# Substitutions in a minibinder against an NLRP12-like protein

The site posed a mixed chemical problem: a binder had to cover exposed nonpolar side chains while accommodating the acidic and basic groups around them, on a surface made partly of helices and partly of loops. The target was NACHT, LRR and PYD domains-containing protein 12-like, and the binder was a 93-residue minibinder that met it with two helices. Structures and binding outcomes alike were a model's predictions, and none was measured.

Target sequence: MLQMSEEPLDELNAMKYNTSYEGRRRLIPAVINCRKALFSGCNLSDQHCEIVSSALQSSNCVLRELDLSNNDLQDSGVKFISDGLKNPNCQLQILRY

Starting binder: SNKSLKREIRILEIILNILSKILEKVLPIFDKVFKMLAAAKKKAGGDADSDPMVKFLERKDQFYMRIVMMIPRRGERLNKRLDKVKKELKENN

Predicted starting complex, target first:
Amino acid sequence: MLQMSEEPLDELNAMKYNTSYEGRRRLIPAVINCRKALFSGCNLSDQHCEIVSSALQSSNCVLRELDLSNNDLQDSGVKFISDGLKNPNCQLQILRY
Amino acid sequence: SNKSLKREIRILEIILNILSKILEKVLPIFDKVFKMLAAAKKKAGGDADSDPMVKFLERKDQFYMRIVMMIPRRGERLNKRLDKVKKELKENN
């Protein structure tokens, strides 16, 4: 079977879709396929930061810009993100929180 | 013209609402598969790369990830167009 080449999404802005907060949060695993992911004010928690951290550590992750501002990530959420940033696979260049 | 810009905004918002409704119906399935995969990996531990349930759920996760990504591939372009048209209409005021 021919696998169609799928380019990473240049930008995902979760707030631009008329979905519930739950729907917006469920998009978090998709950041691995995005160059820029905007999740400002999406009622994210430290658990979503753990998912993001796992994505940042994947060699498949192309994410370069991430906006997690206006979410109550807590100290544990910030720690998860920090751990992800330390991984040599992480290509993230811009982070807002 | 402002009439033409307002019509385009209405059309774009209708299409984006349809895309959002589809996404809202698919996301619970995607979320469930993603969580099942995470749990299966945790249970398998060091054997995760060879575990048949993990391999099965990875294929399901990839499938639903592709479906989920189809929506923003179009939706982000439409949102950028909507923002541009709204800005143009505001500048005509």

Each mutant was made from, and compared with, the working design, meaning the best design up to that point. All substitutions were in the binder.

## Helix 1 at target R26 and helix 2 at target residues 6–17

L27->M replaced a helix 1 leucine that lay against target G23, R26 and L27. The mutant was predicted to bind far worse and was dropped. No reliable pose emerged, suggesting that a flexible, unbranched chain could not stand in for leucine's shape.

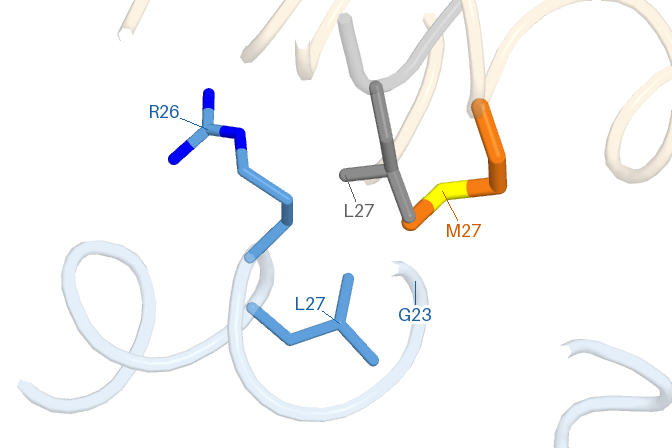
Binder L27->M beside target G23, R26 and L27, with the old side chain in gray, the new one in orange and target residues in blue. Each close-up shows one of several predicted models, with close polar atoms joined by dashes; the text follows the consensus of the predictions, so the two can differ.

E76->Y/N79->E altered helix 2, where E76 hydrogen-bonded to target N13 and Y17 and sat near the like-charged E11, and N79 touched target K16. Binding was evaluated for the pair, which hurt it in the prediction and was not kept. E79 gained a salt bridge to target K16, but Y76 lay against target D10 and E11 and retained only its backbone hydrogen bond to Y17. The lost polar contacts may have outweighed the new ion pair.

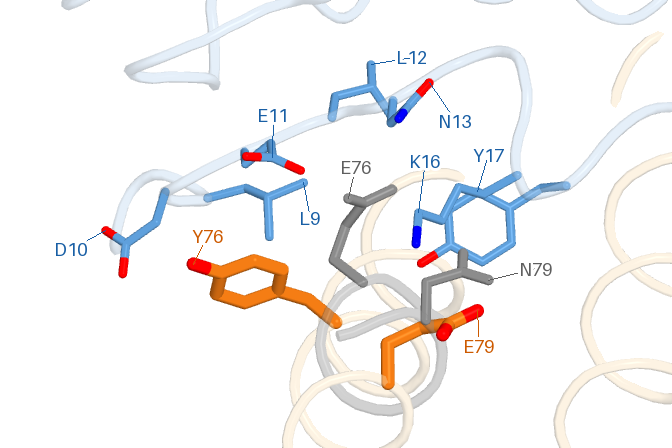
E76->Y/N79->E with target D10, E11, N13, K16 and Y17.

R73->Y/E76->Q changed the same glutamate along with an arginine that paired with target E6 and bonded to the E7 backbone. For this binder, the combination hindered predicted binding and was discarded. In a different pose, Y73 hydrogen-bonded to target N33, and Q76 to the target backbone at P8 and D10. These bonds apparently did not make up for the original ones.

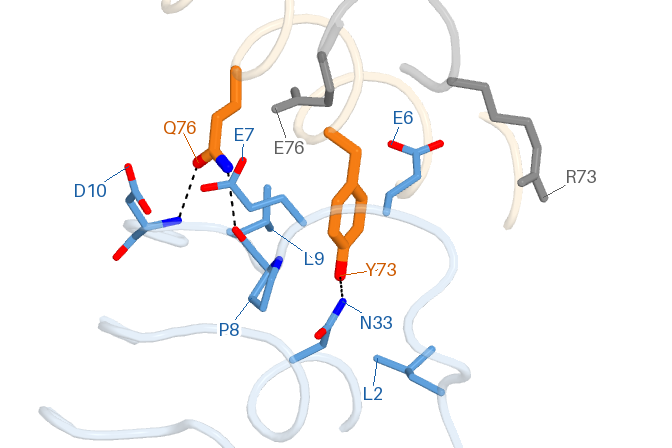
R73->Y/E76->Q with target E6, E7, P8, D10 and N33, the old binder superposed on the new pose.

D31->T/P72->F replaced an aspartate that formed a salt bridge with target R26, close to E22, and a proline resting on target L9 and L12. Afterward, the binder was predicted to hold on far more loosely than the working design, which stood. F72 reached target A14, Y17 and L27 as well, but T31 touched only target E22, and the pose shifted at the cost of several helix 1 contacts. Either the missing charge or the bulky ring could have been responsible.

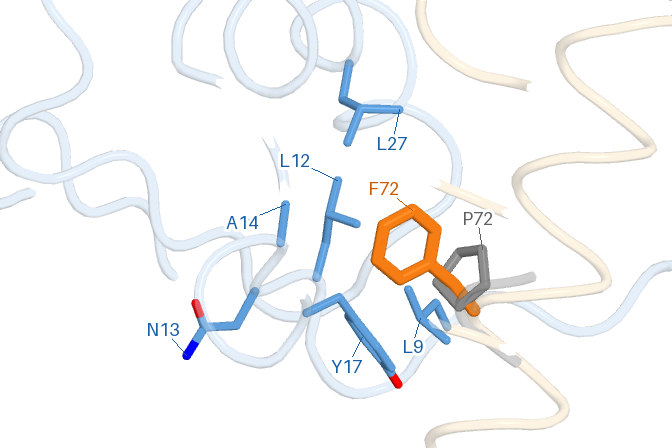
P72->F with target L9, L12, A14, Y17 and L27.

E24->Y/P72->Y changed that proline and a helix 1 glutamate that touched target T19 and hydrogen-bonded to target S20. The pair appeared to impair modelled binding severely and was rejected. With no dependable pose, crowding by the two rings was only a conjecture.

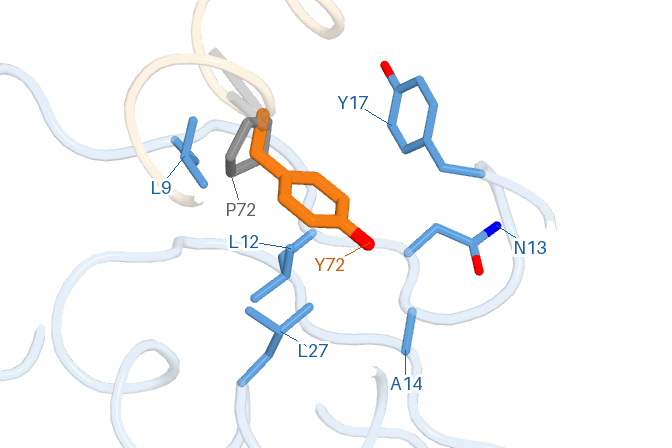
P72->Y with target L9, L12, A14, Y17 and L27.

L27->H/D83->Q replaced the leucine facing target G23, R26 and L27, and an aspartate paired with target K16. Its computed effect was to weaken binding greatly, and it was set aside. The model could not place the binder with confidence. A polar ring in a nonpolar contact and the removal of a salt bridge were both plausible costs.

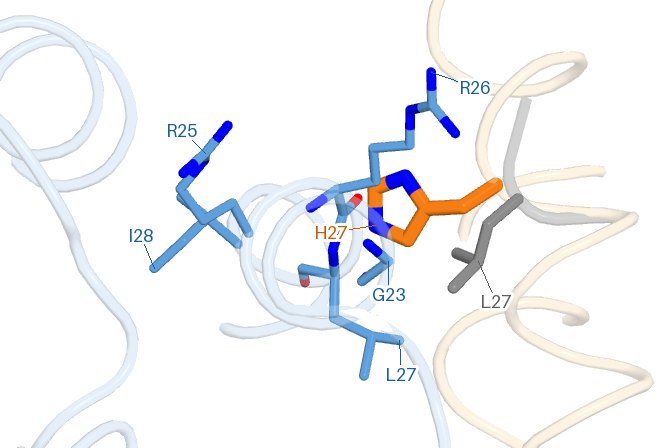
L27->H on the earlier design's pose, with target G23, R26 and L27.

D31->L changed only the aspartate paired with target R26. This mutant was predicted to bind far worse and was not retained. Its pose was undetermined, but the single substitution suggested that pairing with target R26 mattered more than any repulsion from E22.

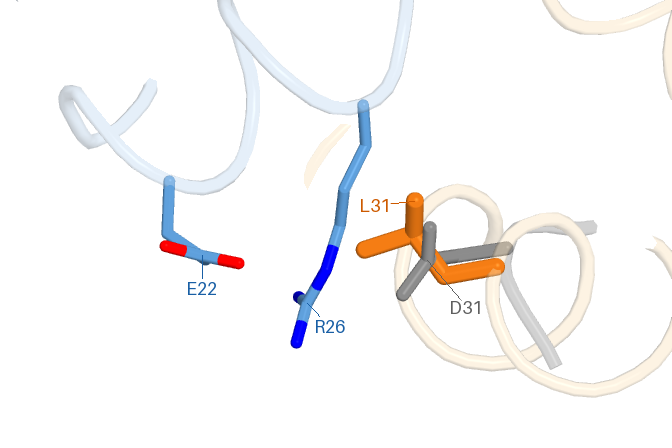
D31->L on the earlier design's pose, with target E22 and R26.

L27->K put a charge in place of the leucine lying on target G23, R26 and L27. When evaluated, it hurt predicted binding badly and was dropped. No credible pose was found. As with methionine and histidine, leucine's fit was probably lost, and lysine may also have been repelled by target R26.

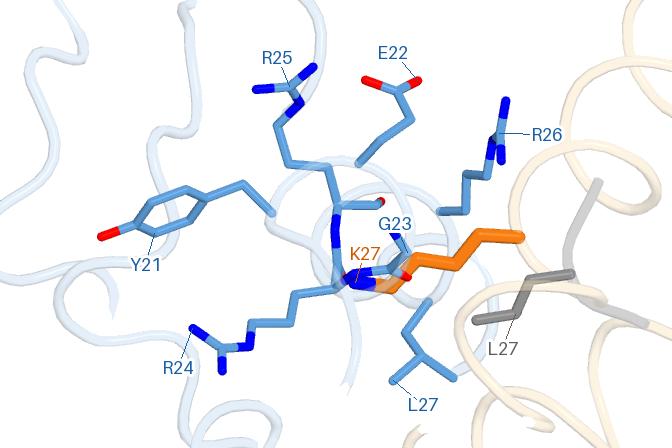
L27->K on the earlier design's pose, with target G23, R26 and L27.

## Helix 2 at target Y17 and L2

G75->M/N79->F replaced a glycine that only grazed target Y17 and the asparagine against target K16. For this binder, the pair helped predicted binding, and the mutant became the working design. Both new side chains packed on target Y17, and F79 also kept the contact with K16. Binder P72 moved from target L9 to Y17, and binder S20 switched its hydrogen bond from the target N18 backbone to that of Y17. Fuller burial of the tyrosine likely explained the gain, although neither substitution was tested alone.

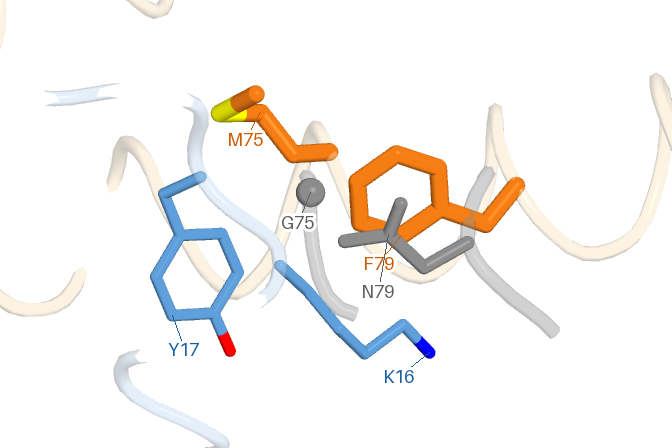
G75->M/N79->F with target K16 and Y17.

D61->S changed a helix 2 aspartate that had no consistent target contact. The binder was then predicted to hold on more tightly than the working design, and the substitution was carried forward. S61 lay against target L2, and binder Q62 picked up target M4. Removing a charge may have let the target's nonpolar N-terminus settle onto the helix.

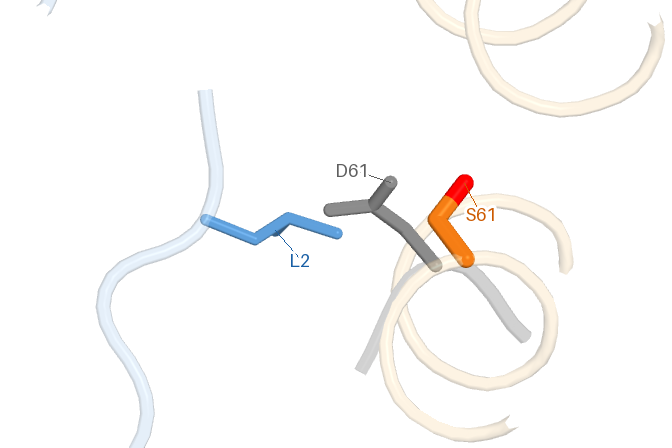
D61->S with target L2.

## Polar contacts at target R26, S20 and E11

D31->Q exchanged the salt-bridge partner of target R26 for a neutral amide. It appeared to impair computed binding sharply and was rejected. The binder took another pose, with Q31 bonded to the target S54 backbone. Together with the threonine and leucine results, this suggested that the negative charge held helix 1 in place.

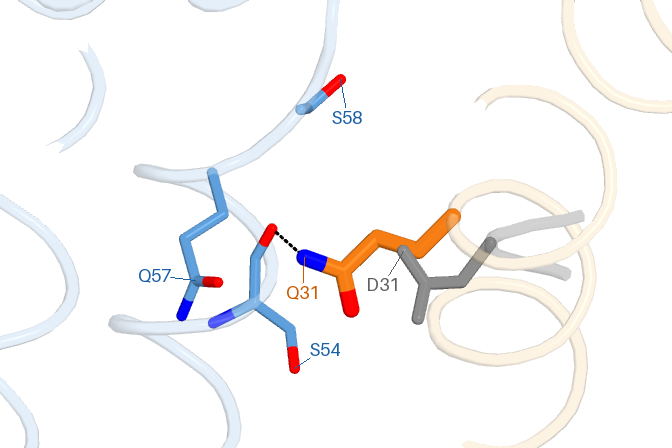
D31->Q with target S54, Q57 and S58, the old binder superposed on the new pose.

E24->N/R73->F replaced a glutamate bonded to both side chain and backbone of target S20, and an arginine that bonded to the target E7 backbone and touched L9. The predicted effect was a large weakening of binding, so the working design stood. The shorter N24 bonded to the target N18 backbone instead, while F73 kept only the contact with target L9. Both positions had lost their original hydrogen bonds, and either loss could have mattered.

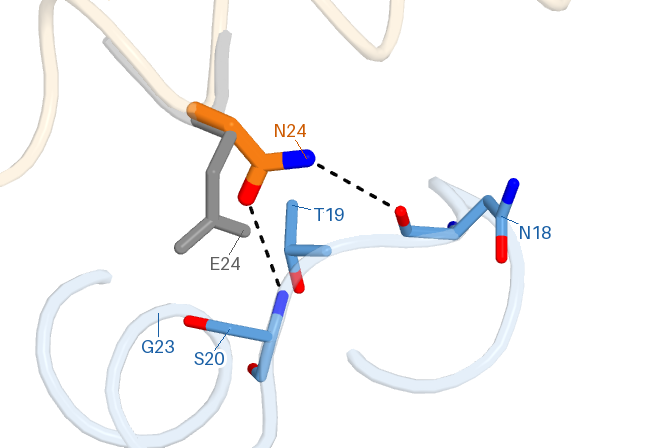
E24->N with target N18, T19, S20 and G23.

P72->L/E76->N replaced the proline, now on target L12 and Y17, and the glutamate, now paired with target K16 but still near E11. The mutant was predicted to bind better and became the working design. L72 spanned target L9, L12, Y17 and L27, while N76 hydrogen-bonded to target Y17 and the E11 backbone. Leucine plausibly filled the nonpolar patch and suited a helix better than proline, and asparagine removed a charge repulsion while still reaching the tyrosine. Their contributions could not be separated.

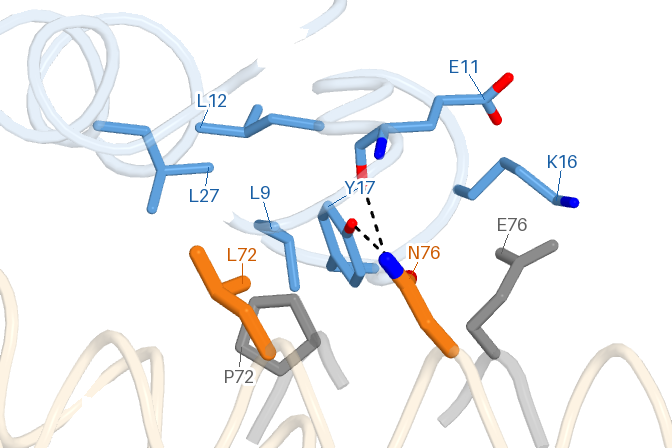
P72->L/E76->N with target L9, E11, L12, K16, Y17 and L27.

N76->R replaced the new asparagine, bonded to target Y17 and the E11 backbone. On evaluation it hurt predicted binding and was not adopted. R76 formed salt bridges with target D10 and E11 but left Y17, and binder E24 lost its bond to the target S20 side chain. As with tyrosine and glutamine here, contacts toward target D10 seemed a poor trade for the original ones at Y17.

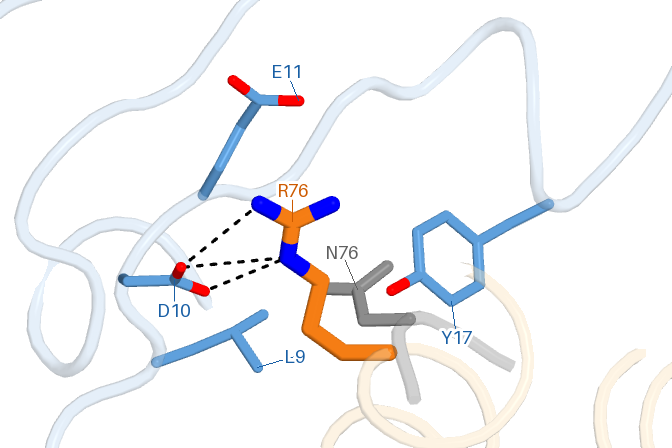
N76->R with target L9, D10, E11 and Y17.

## Packing around target Y17 and P29

L23->K/M65->I replaced a helix 1 leucine on target Y17 and T19, and a helix 2 methionine on target L2, M4, P29 and A30. For this binder, the pair greatly hindered modelled binding and was discarded. K23 stayed on target Y17 and bonded to its backbone, while binder S20 lost its own bond there. I65 only brushed target P29, A30, I32 and N33. The shorter reach of isoleucine, a charge beside the tyrosine, or both may have been the cause.

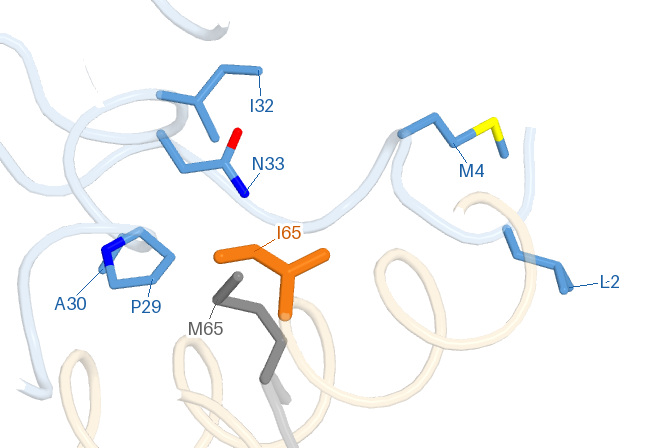
M65->I with target L2, M4, P29, A30, I32 and N33.

S20->I/L72->H replaced the serine bonded to the target Y17 backbone and the leucine covering target L9, L12, Y17 and L27. The resulting binder was predicted to hold on far more loosely than the working design and was dropped. H72 touched the same residues, but I20 could only pack on target Y17, and binder E24 lost its bonds to target S20. The likely costs were those missing hydrogen bonds and a polar ring on a nonpolar patch.

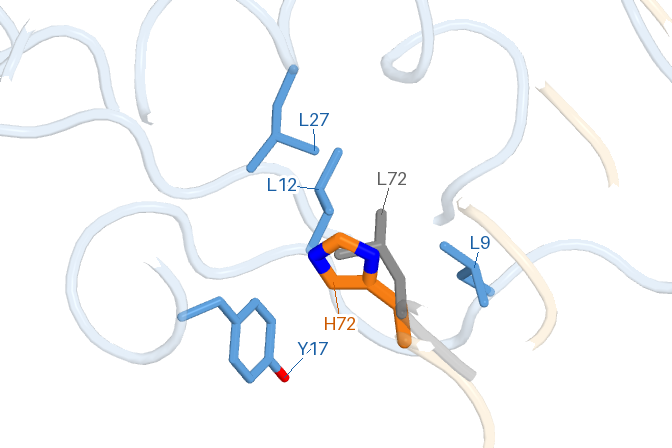
L72->H with target L9, L12, Y17 and L27.

## The interface as a whole

The best design carried D61->S/P72->L/G75->M/E76->N/N79->F, all in helix 2. It was predicted to bind far better than the starting binder, with a confidently modelled interface.

Final binder: SNKSLKREIRILEIILNILSKILEKVLPIFDKVFKMLAAAKKKAGGDADSDPMVKFLERKSQFYMRIVMMILRRMNRLFKRLDKVKKELKENN

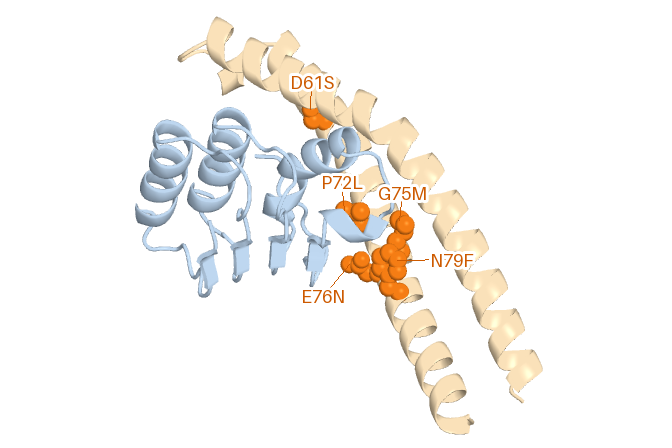
The final complex, with the target in pale blue, the binder in pale orange and side chains that differ from the start as orange spheres.

On helix 1, the predictions favored keeping leucine at 27 against target G23, R26 and L27, and aspartate at 31 to pair with target R26. Methionine or lysine at 27, and leucine or glutamine at 31, each sufficed to weaken predicted binding greatly. Binder S20, L23 and E24 also seemed worth keeping for their contacts with target Y17, T19 and S20, although they were changed only in pairs.

On helix 2, the predictions favored enclosing target Y17 with nonpolar side chains (L72, M75 and F79) and a short amide at 76. They also favored a small neutral residue at 61 beside target L2. Evidence from paired substitutions supported keeping methionine at 65 over target P29 and A30, keeping arginine at 73 for the target E7 backbone, and avoiding rings at 72. New salt bridges to target D10, E11 or K16 did not pay off when the existing bonds to Y17 were disturbed.